# Reading a nanobody interface with TodT

The target is the response regulator TodT from Endozoicomonas arenosclerae, possibly just one domain of it. The binder is a 117-residue nanobody, numbered sequentially rather than by an antibody scheme. All structures and binding effects described here are computed predictions, not measurements.

Target sequence: MNHTYDTAVYLFEQDSGISGTIAQLCEEKSIGLHRYHSEEELVLAIQEQKPFCIILASDVPKTNTLMLLEKLKKIPVIILGKHSDVSSAVATIKAGAIDYIEKPVVYGRLAEHFNQLLKQLAPA

Starting nanobody: QVQLQESGGGLVQPGGSLRLSCAASGSTLRSAPVGWYRQAPGKQREPVAISINVGGTEYAEPVKGRFTISRDNAQNKVYLQMNSLKPEDTAVYYCWLLDYYSREESWGQGTQVTVSS

Computed backbone of the complex, before any changes:
């Protein structure tokens, strides 16, 4: 009997090194990972099935992160920022993000989020 | 429902320091985003510092290197250490907290900081 939850992280990030490390973290925790390379692909995928959480890089060209976040309410979203200041961090958090992680990424923070979200999905 | 209460404001000379404190009650801080805003006379309230979670902090550019936000989750308090104060730091400072689950923002009543000779 398979007791692995059908959970998936949707990843919107173009850097292959970051994506590869996140994939390894997801594999270690038995979490699926789906990568998307355009906002349109991501939005269509969410319409079909809502993910466990979304990891969203804010430095992908031609992407308005705040507008996208408004479409993603009720899904846990973690922002990967290239640069940040208090205004950018607050704006993304208010728009619905659960964290704003400046690059270079501290992957322990992602792992902690995954652990907390997995606990929230546990059967009652 | 979280209630926030600031303290530590006052009158200080340029170059001086103040430590603002914010006590939370009604719930625990845990990993909730907490921060400080300020509002100068005739200006909009603006963010100054945020502690997104235990490890993540971000600051407004005019205060970087001078202000430090910290939290003490055991005592349910948030602090803003303000060093090298300038007249342009004169404002009412507000403690702020965002509840992830309810998405409600909580605000303190504000504490006046006045920097003048």
């Amino acid at each position: 009997m398979n007791h692995t939850y059908d959970t998936a992280v949707y990843l919107f990030e173009q850097d292959s090194g970051i994506s590869g490390t996140i994939a390894q973290l997801c594999e270690e925790k038995s979490i699926g990972l789906h990568r998307y390379h355009s906002e349109e692909e991501l939005v269509l995928a969410i319409q079909e099935q809502k993910p466990f959480c979304i990891i969203l890089a804010s430095d992908v060209p031609k992407t308005n992160t705040l507008m996208l976040l408004e479409k993603l309410k009720k899904i846990p979203v973690i922002i990967l920022g290239k640069h940040s200041d208090v205004s950018s961090a607050v704006a993304t958090i208010k728009a619905g993000a659960i964290d704003y992680i400046e690059k270079p990424v501290v992957y322990g923070r992602l792992a902690e989020h995954f652990n907390q979200l997995l606990k929230q999905l546990a059967p009652a | 429902q979280v209630q926030l209460q600031e303290s530590g404001g006052g009158l200080v000379q340029p170059g001086g320091s103040l430590r603002l404190s914010c006590a939370a009650s009604g719930s625990t801080l845990r990993s909730a985003p907490v921060g400080w805003y300020r509002q100068a006379p005739g200006k909009q309230r603006e963010p100054v510092a945020i502690s997104i979670n235990v490890g993540g902090t971000e600051y407004a550019e005019p205060v970087k290197g001078r202000f430090t936000i910290s939290r003490d989750n055991a005592q349910n308090k948030v602090y803003l250490q303000m060093n090298s104060l300038k007249p342009e730091d004169t404002a009412v400072y507000y403690c702020w907290l965002l509840d992830y689950y309810s998405r409600e923002e909580s605000w303190g009543q504000g504490t006046q900081v006045t920097v003048s000779s």

The starting design sits against the target helix carrying V86, A89, V90, I93 and K94, and the neighboring stretch from I98 to E102. The binder's CDR2 lays I50 and I52 on this surface and forms hydrogen bonds through N53 and E58. From CDR3, W96, L98 and E105 gather around target I93 and K94, while Y100 reaches target I98.

Each mutant is made from the best design so far, called the template, and compared with it.

## 1. I52L, G56S, Y59L

This CDR2 mutant ranks worse than the template. Binder I52 originally rests on target I93, D99 and Y100, while G56 and Y59 only graze the target. Leucine branches differently and may fit less well, but the mutant has no reliable pose to confirm this.

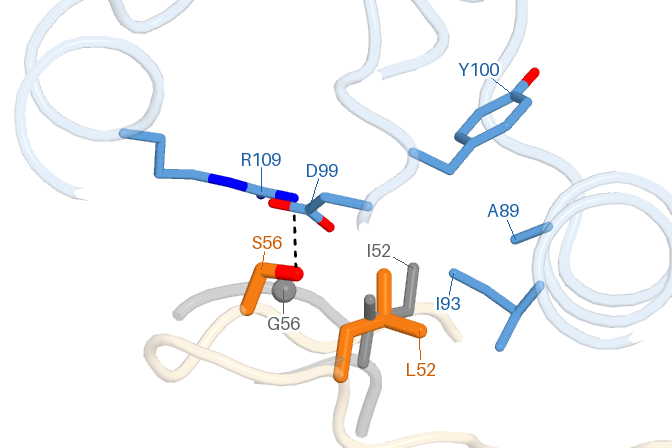
I52L and G56S near target I93, D99, Y100 and R109, with old side chains gray, new ones orange and target residues blue. Dashes in these pictures mark polar contacts in a single prediction; some don't hold up in repeat predictions, and the text doesn't count them.

## 2. I52R, E58W, W96Y

The calculation strongly disfavors this combination. Arginine brings charge to a partly nonpolar site, tryptophan removes the side-chain hydrogen bond that E58 makes to target S84, and tyrosine offers target K94 a smaller ring. With the placement uncertain, any of these could be responsible.

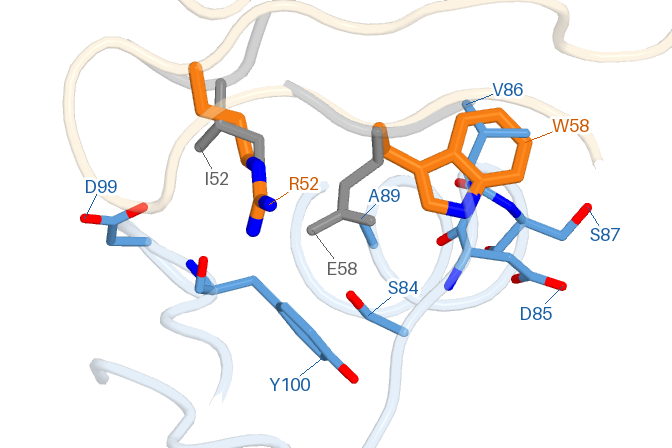
E58W and I52R, laid onto the template's pose, near target S84, V86, D99 and Y100.

## 3. I50W, I52R, E105Y

These substitutions are expected to hurt greatly. Binder I50 lies against target V86 and V90, where tryptophan may be too bulky, and E105Y gives up the salt bridge to target K94. No dependable pose emerges.

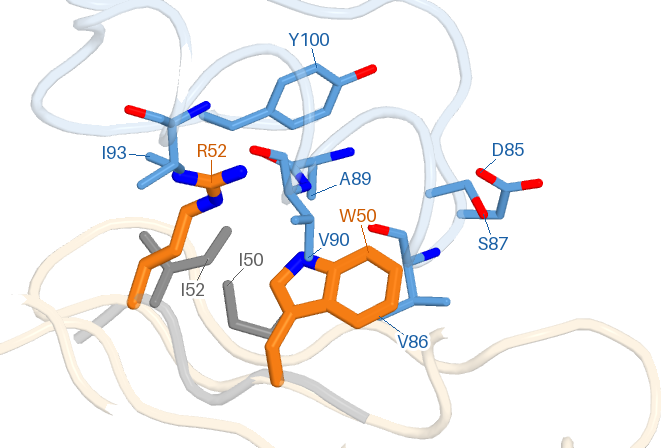
I52R and I50W, laid onto the template's pose, near target V86, V90, I93 and Y100.

## 4. I52N, G56H, R103Y

The mutant is computed to be unfavorable. Replacing binder R103 removes a positive charge near target K73, which could be useful, but asparagine at 52 sacrifices nonpolar surface beside target I93. The prediction cannot place this mutant well enough to separate the effects.

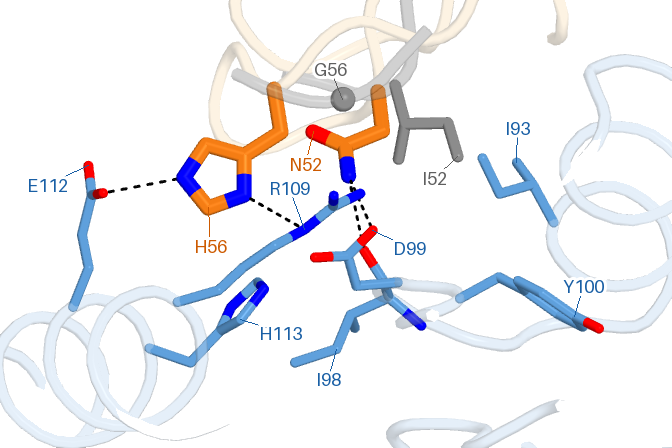
I52N and G56H near target I93, D99, Y100 and R109.

## 5. I52S, Y100L, E105A

A large reduction in affinity is expected. The mutant shrinks position 52, removes the binder tyrosine that hydrogen-bonds to the backbone of target I98, and deletes the charge paired with target K94. Its pose is unresolved, though losing so much together plausibly explains the result.

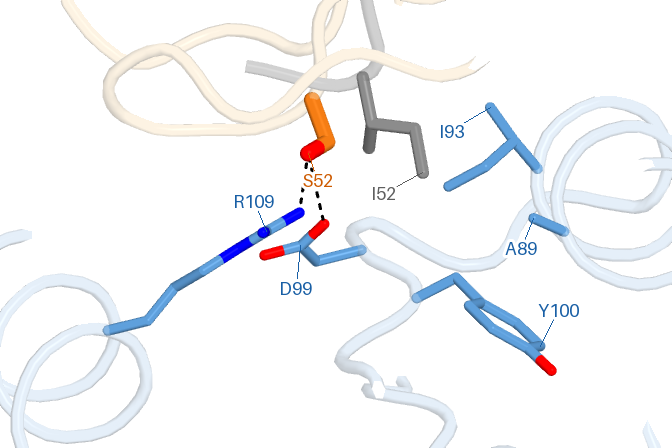
I52S near target A89, I93, D99 and Y100.

## 6. N53I, Y100V, R103Q

This set ranks worse. Isoleucine cannot reproduce the side-chain hydrogen bond from binder N53 to target D99, nor can valine reproduce the tyrosine's bond to target I98. Whether new contacts compensate is unclear, since no convincing arrangement is found.

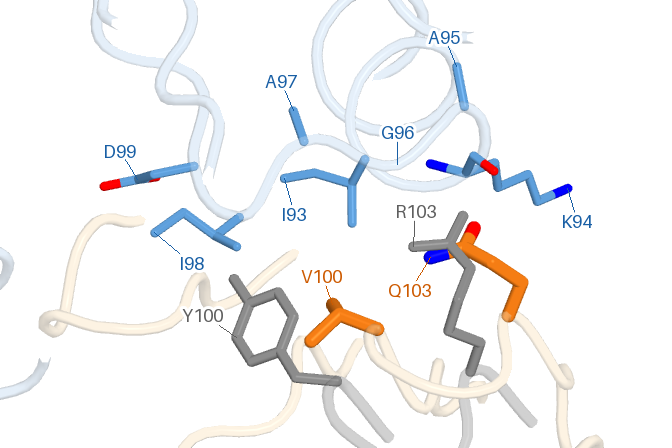
R103Q and Y100V near target I93, K94, G96 and I98.

## 7. I50V, I52V, W96Q

Here the ranking drops sharply. The valines trim the binder side chains covering target V86, V90 and I93, and glutamine replaces the broad ring against target K94. Reduced nonpolar coverage is a reasonable guess, without a trustworthy pose to support it.

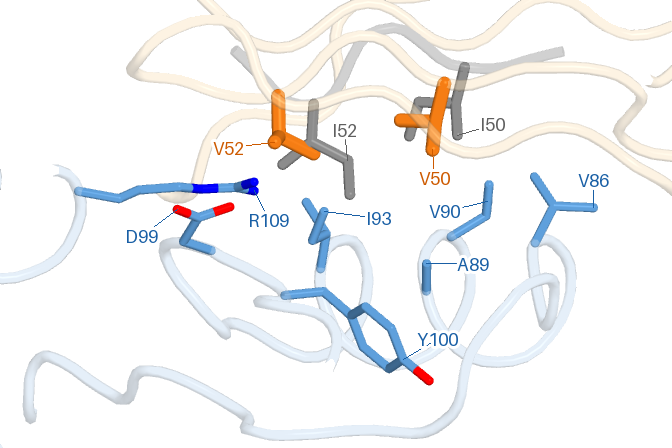
I52V and I50V near target V86, V90, I93 and Y100.

## 8. Y59F, W96Y, E105D

Although chemically conservative, these substitutions are computed to be very unfavorable. Binder W96 and E105 both meet target K94, and a smaller ring and shorter acid may reach it poorly. The binding geometry is again undetermined.

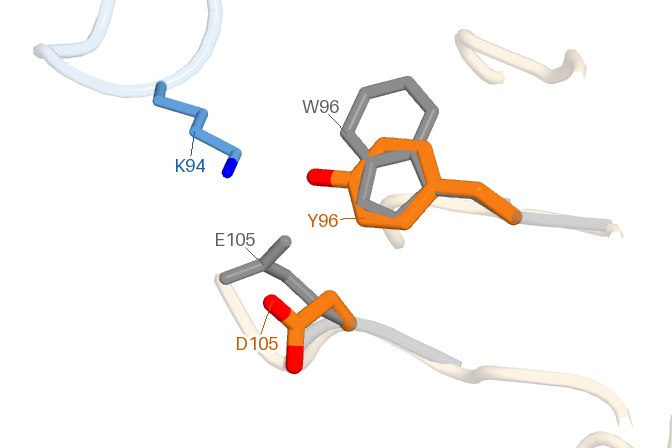
E105D and W96Y, laid onto the template's pose, beside target K94.

## 9. I50T, Y59R, R103S

This mutant ranks far worse. Threonine makes the binder's contact with target V86 and V90 more polar, arginine adds charge at the edge, and serine removes charge near target K73. The model settles on no clear pose, leaving the cause open.

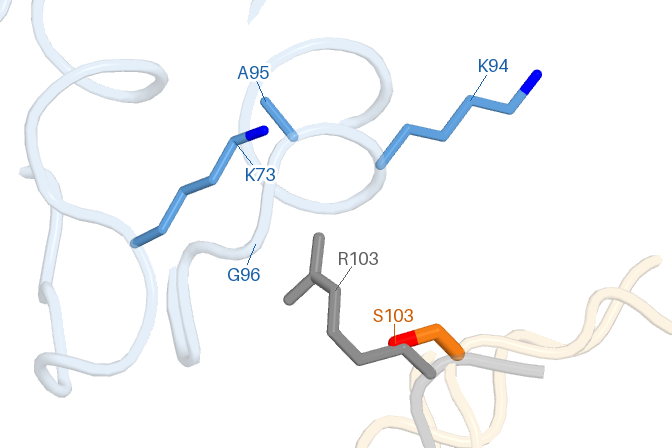
R103S near target K73, K94, A95 and G96.

## 10. N53I, E58I, L98I

The calculation strongly favors this mutant, which becomes the template. Binder E58 had hydrogen-bonded to target S84 but sat near the like charge of E102. Isoleucine instead packs against target S84, V86, Y100 and E102, so relief of repulsion and better nonpolar contact may both contribute.

Binder I53 only brushes target D99, and binder residue 98 moves from target I93 to K94. Binder E61 and K64 gain hydrogen bonds to target S84, while binder Y37 and Y100 lose theirs. N53I also appears in mutant 6, and no substitution here can take sole credit.

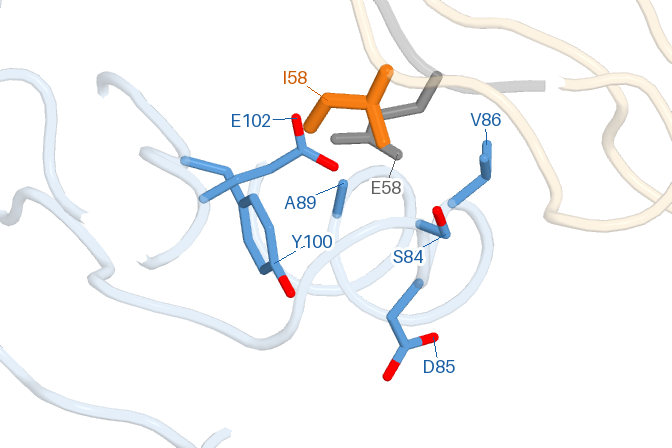
E58I near target S84, V86, Y100 and E102.

## 11. S31N, Y100V, R103Q

Affinity is expected to fall substantially. In this template, binder R103 hydrogen-bonds to the backbone of target I93, whereas glutamine only skims I93 and K94. Position 31 has no stable contact either way, and binder V100 gains just a faint touch on target I93. The lost bond is the most visible suspect.

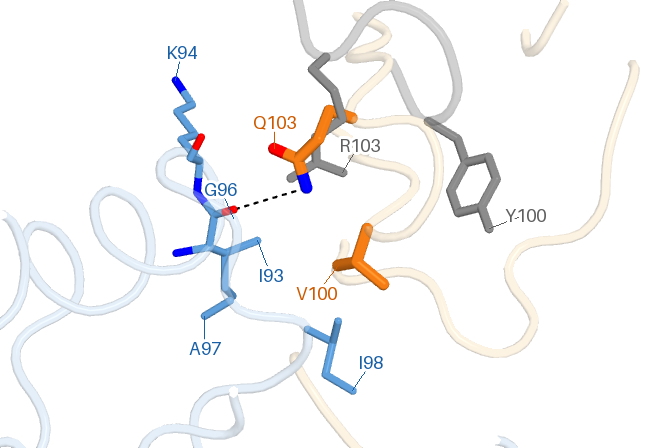
R103Q and Y100V near target I93, K94, G96 and I98.

## 12. I50T, I53V, G56A

These substitutions are expected to hurt considerably. Binder I50 covers target V86 and V90, while I53 and G56 lie at the margins, by target D99 and R109. Replacing glycine might constrain the loop, but the mutant's placement is too uncertain to tell.

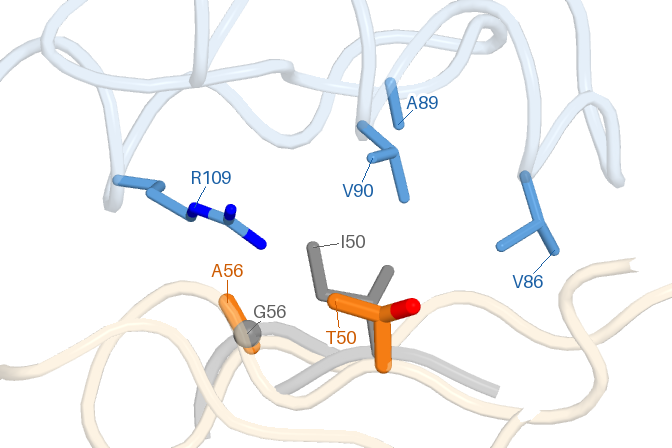
I50T and G56A, laid onto the template's pose, near target V86, V90 and R109.

## 13. I50T, I52F, I58F

This mutant ranks better and becomes the template, with a shifted pose. Binder F52 keeps isoleucine's contacts with target I93 and Y100 and adds A89, A97, I98 and D99. Binder F58 covers target H83, S84, V86, A89 and Y100, while T50 trades target V90 for I93.

Binder I53 gains a backbone-to-backbone hydrogen bond with target I98, and binder R30 bonds to the backbone of target K119, although the bonds from E61 and K64 disappear. The rings probably suit this broad surface. I50T, also present in mutants 9 and 12, may simply be tolerated alongside them.

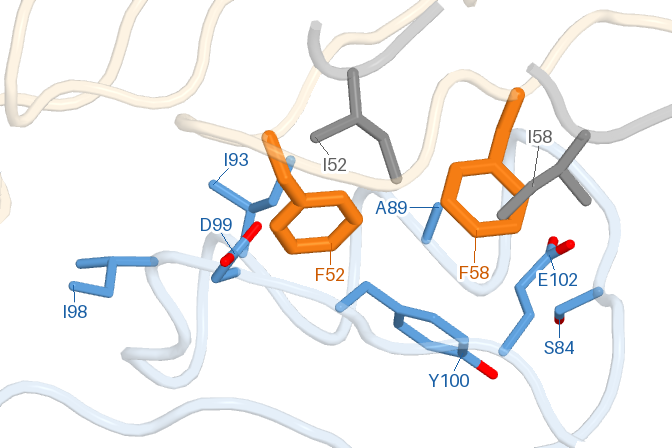
I58F and I52F near target S84, A89, I93, I98 and Y100.

## 14. V54L, F58I, R103Q

The calculation disfavors this combination. Binder V54 nestles against target H113, Q116, L117 and Q120; leucine loses H113 and Q120 and turns toward I98 and D99. Isoleucine at 58 gives up target H83 and S84, and Q103 leaves target G96. Binder R30's hydrogen bond also goes, and new contacts elsewhere apparently fail to compensate.

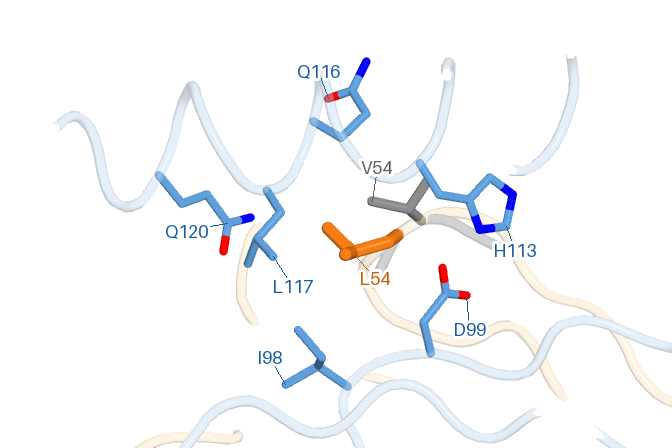
V54L near target I98, D99, H113, Q116, L117 and Q120.

## 15. P33V, V54L, R103Q

This mutant is computed to be highly unfavorable. Binder P33 touches target I93 and I98, but valine retains only I93. Leucine at 54 again loses target H113 and Q120, and Q103 again leaves G96. The hydrogen bond from binder R30 and the backbone pairing of I53 with target I98 vanish, suggesting that the loops sit less snugly.

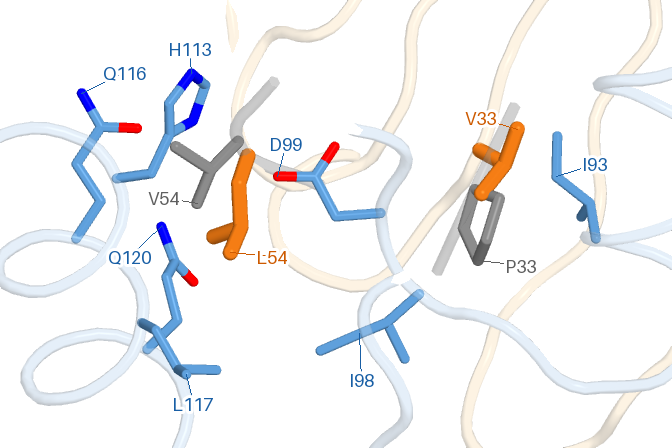
V54L and P33V near target I93, I98, D99, Q116 and L117.

## 16. R30K, I53Y, Y100E

These substitutions are expected to reduce affinity greatly. In the template, binder R30 bonds to target K119, I53 lies against target I98, D99, L117 and L121, and binder Y100 rests on target K74, I75, P76 and I98. None of the replacements holds a stable contact. Binder Y37 and E105 gain contacts with target K94, evidently too little to offset this.

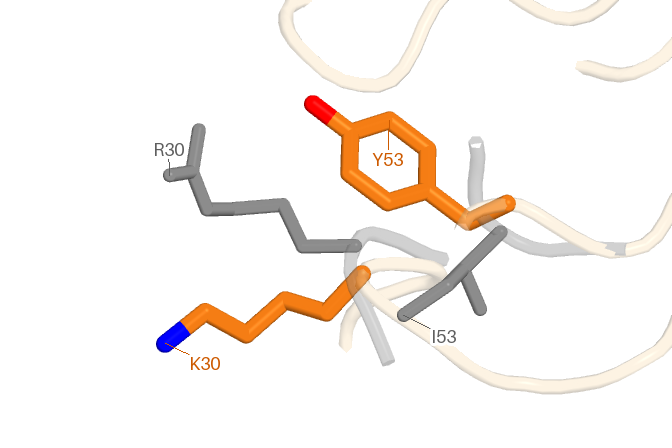
I53Y and R30K, with the template laid onto the mutant's pose and no target residue close enough to draw.

## What TodT wants from a binder

The best design is mutant 13, carrying I50T, I52F, N53I, E58F and L98I relative to the start. It ranks far better than the starting design, and its predicted interface is moderately confident.

Final nanobody: QVQLQESGGGLVQPGGSLRLSCAASGSTLRSAPVGWYRQAPGKQREPVATSFIVGGTFYAEPVKGRFTISRDNAQNKVYLQMNSLKPEDTAVYYCWLIDYYSREESWGQGTQVTVSS

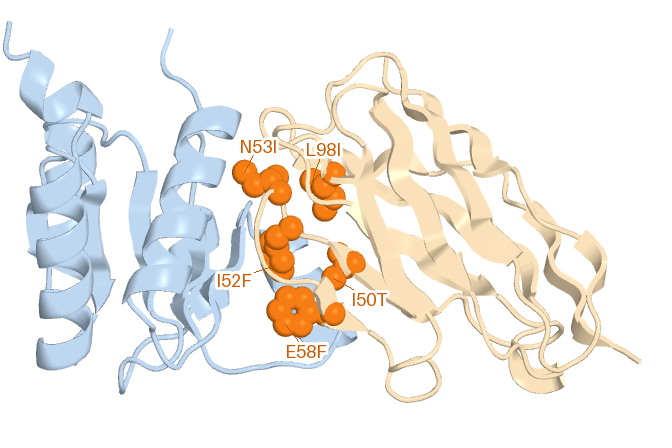
The final complex, with the target pale blue, the binder pale orange and side chains that differ from the start shown as orange spheres.

The predictions favor broad nonpolar coverage of target V86, A89, I93, I98 and Y100, supplied chiefly by aromatic rings at binder positions 52 and 58, with P33 and T50 alongside. Compact branched side chains at binder 53 and 54 meet the target helix around L117, while the CDR2 backbone hydrogen-bonds to target I98 and D99.

They also favor keeping the binder's surrounding contacts: W96, I98 and the acidic E105 at target K94, tyrosine 100 near target I75 and P76, and arginines at 30 and 103.

Mutants with smaller or polar residues at binder 52, larger ones at 53 or 54 in the final pose, or replacements for W96, Y100, R103 or E105 are all disfavored. An acid facing target E102 also seems best avoided. Because every mutant combines substitutions, these preferences remain inferences about individual positions.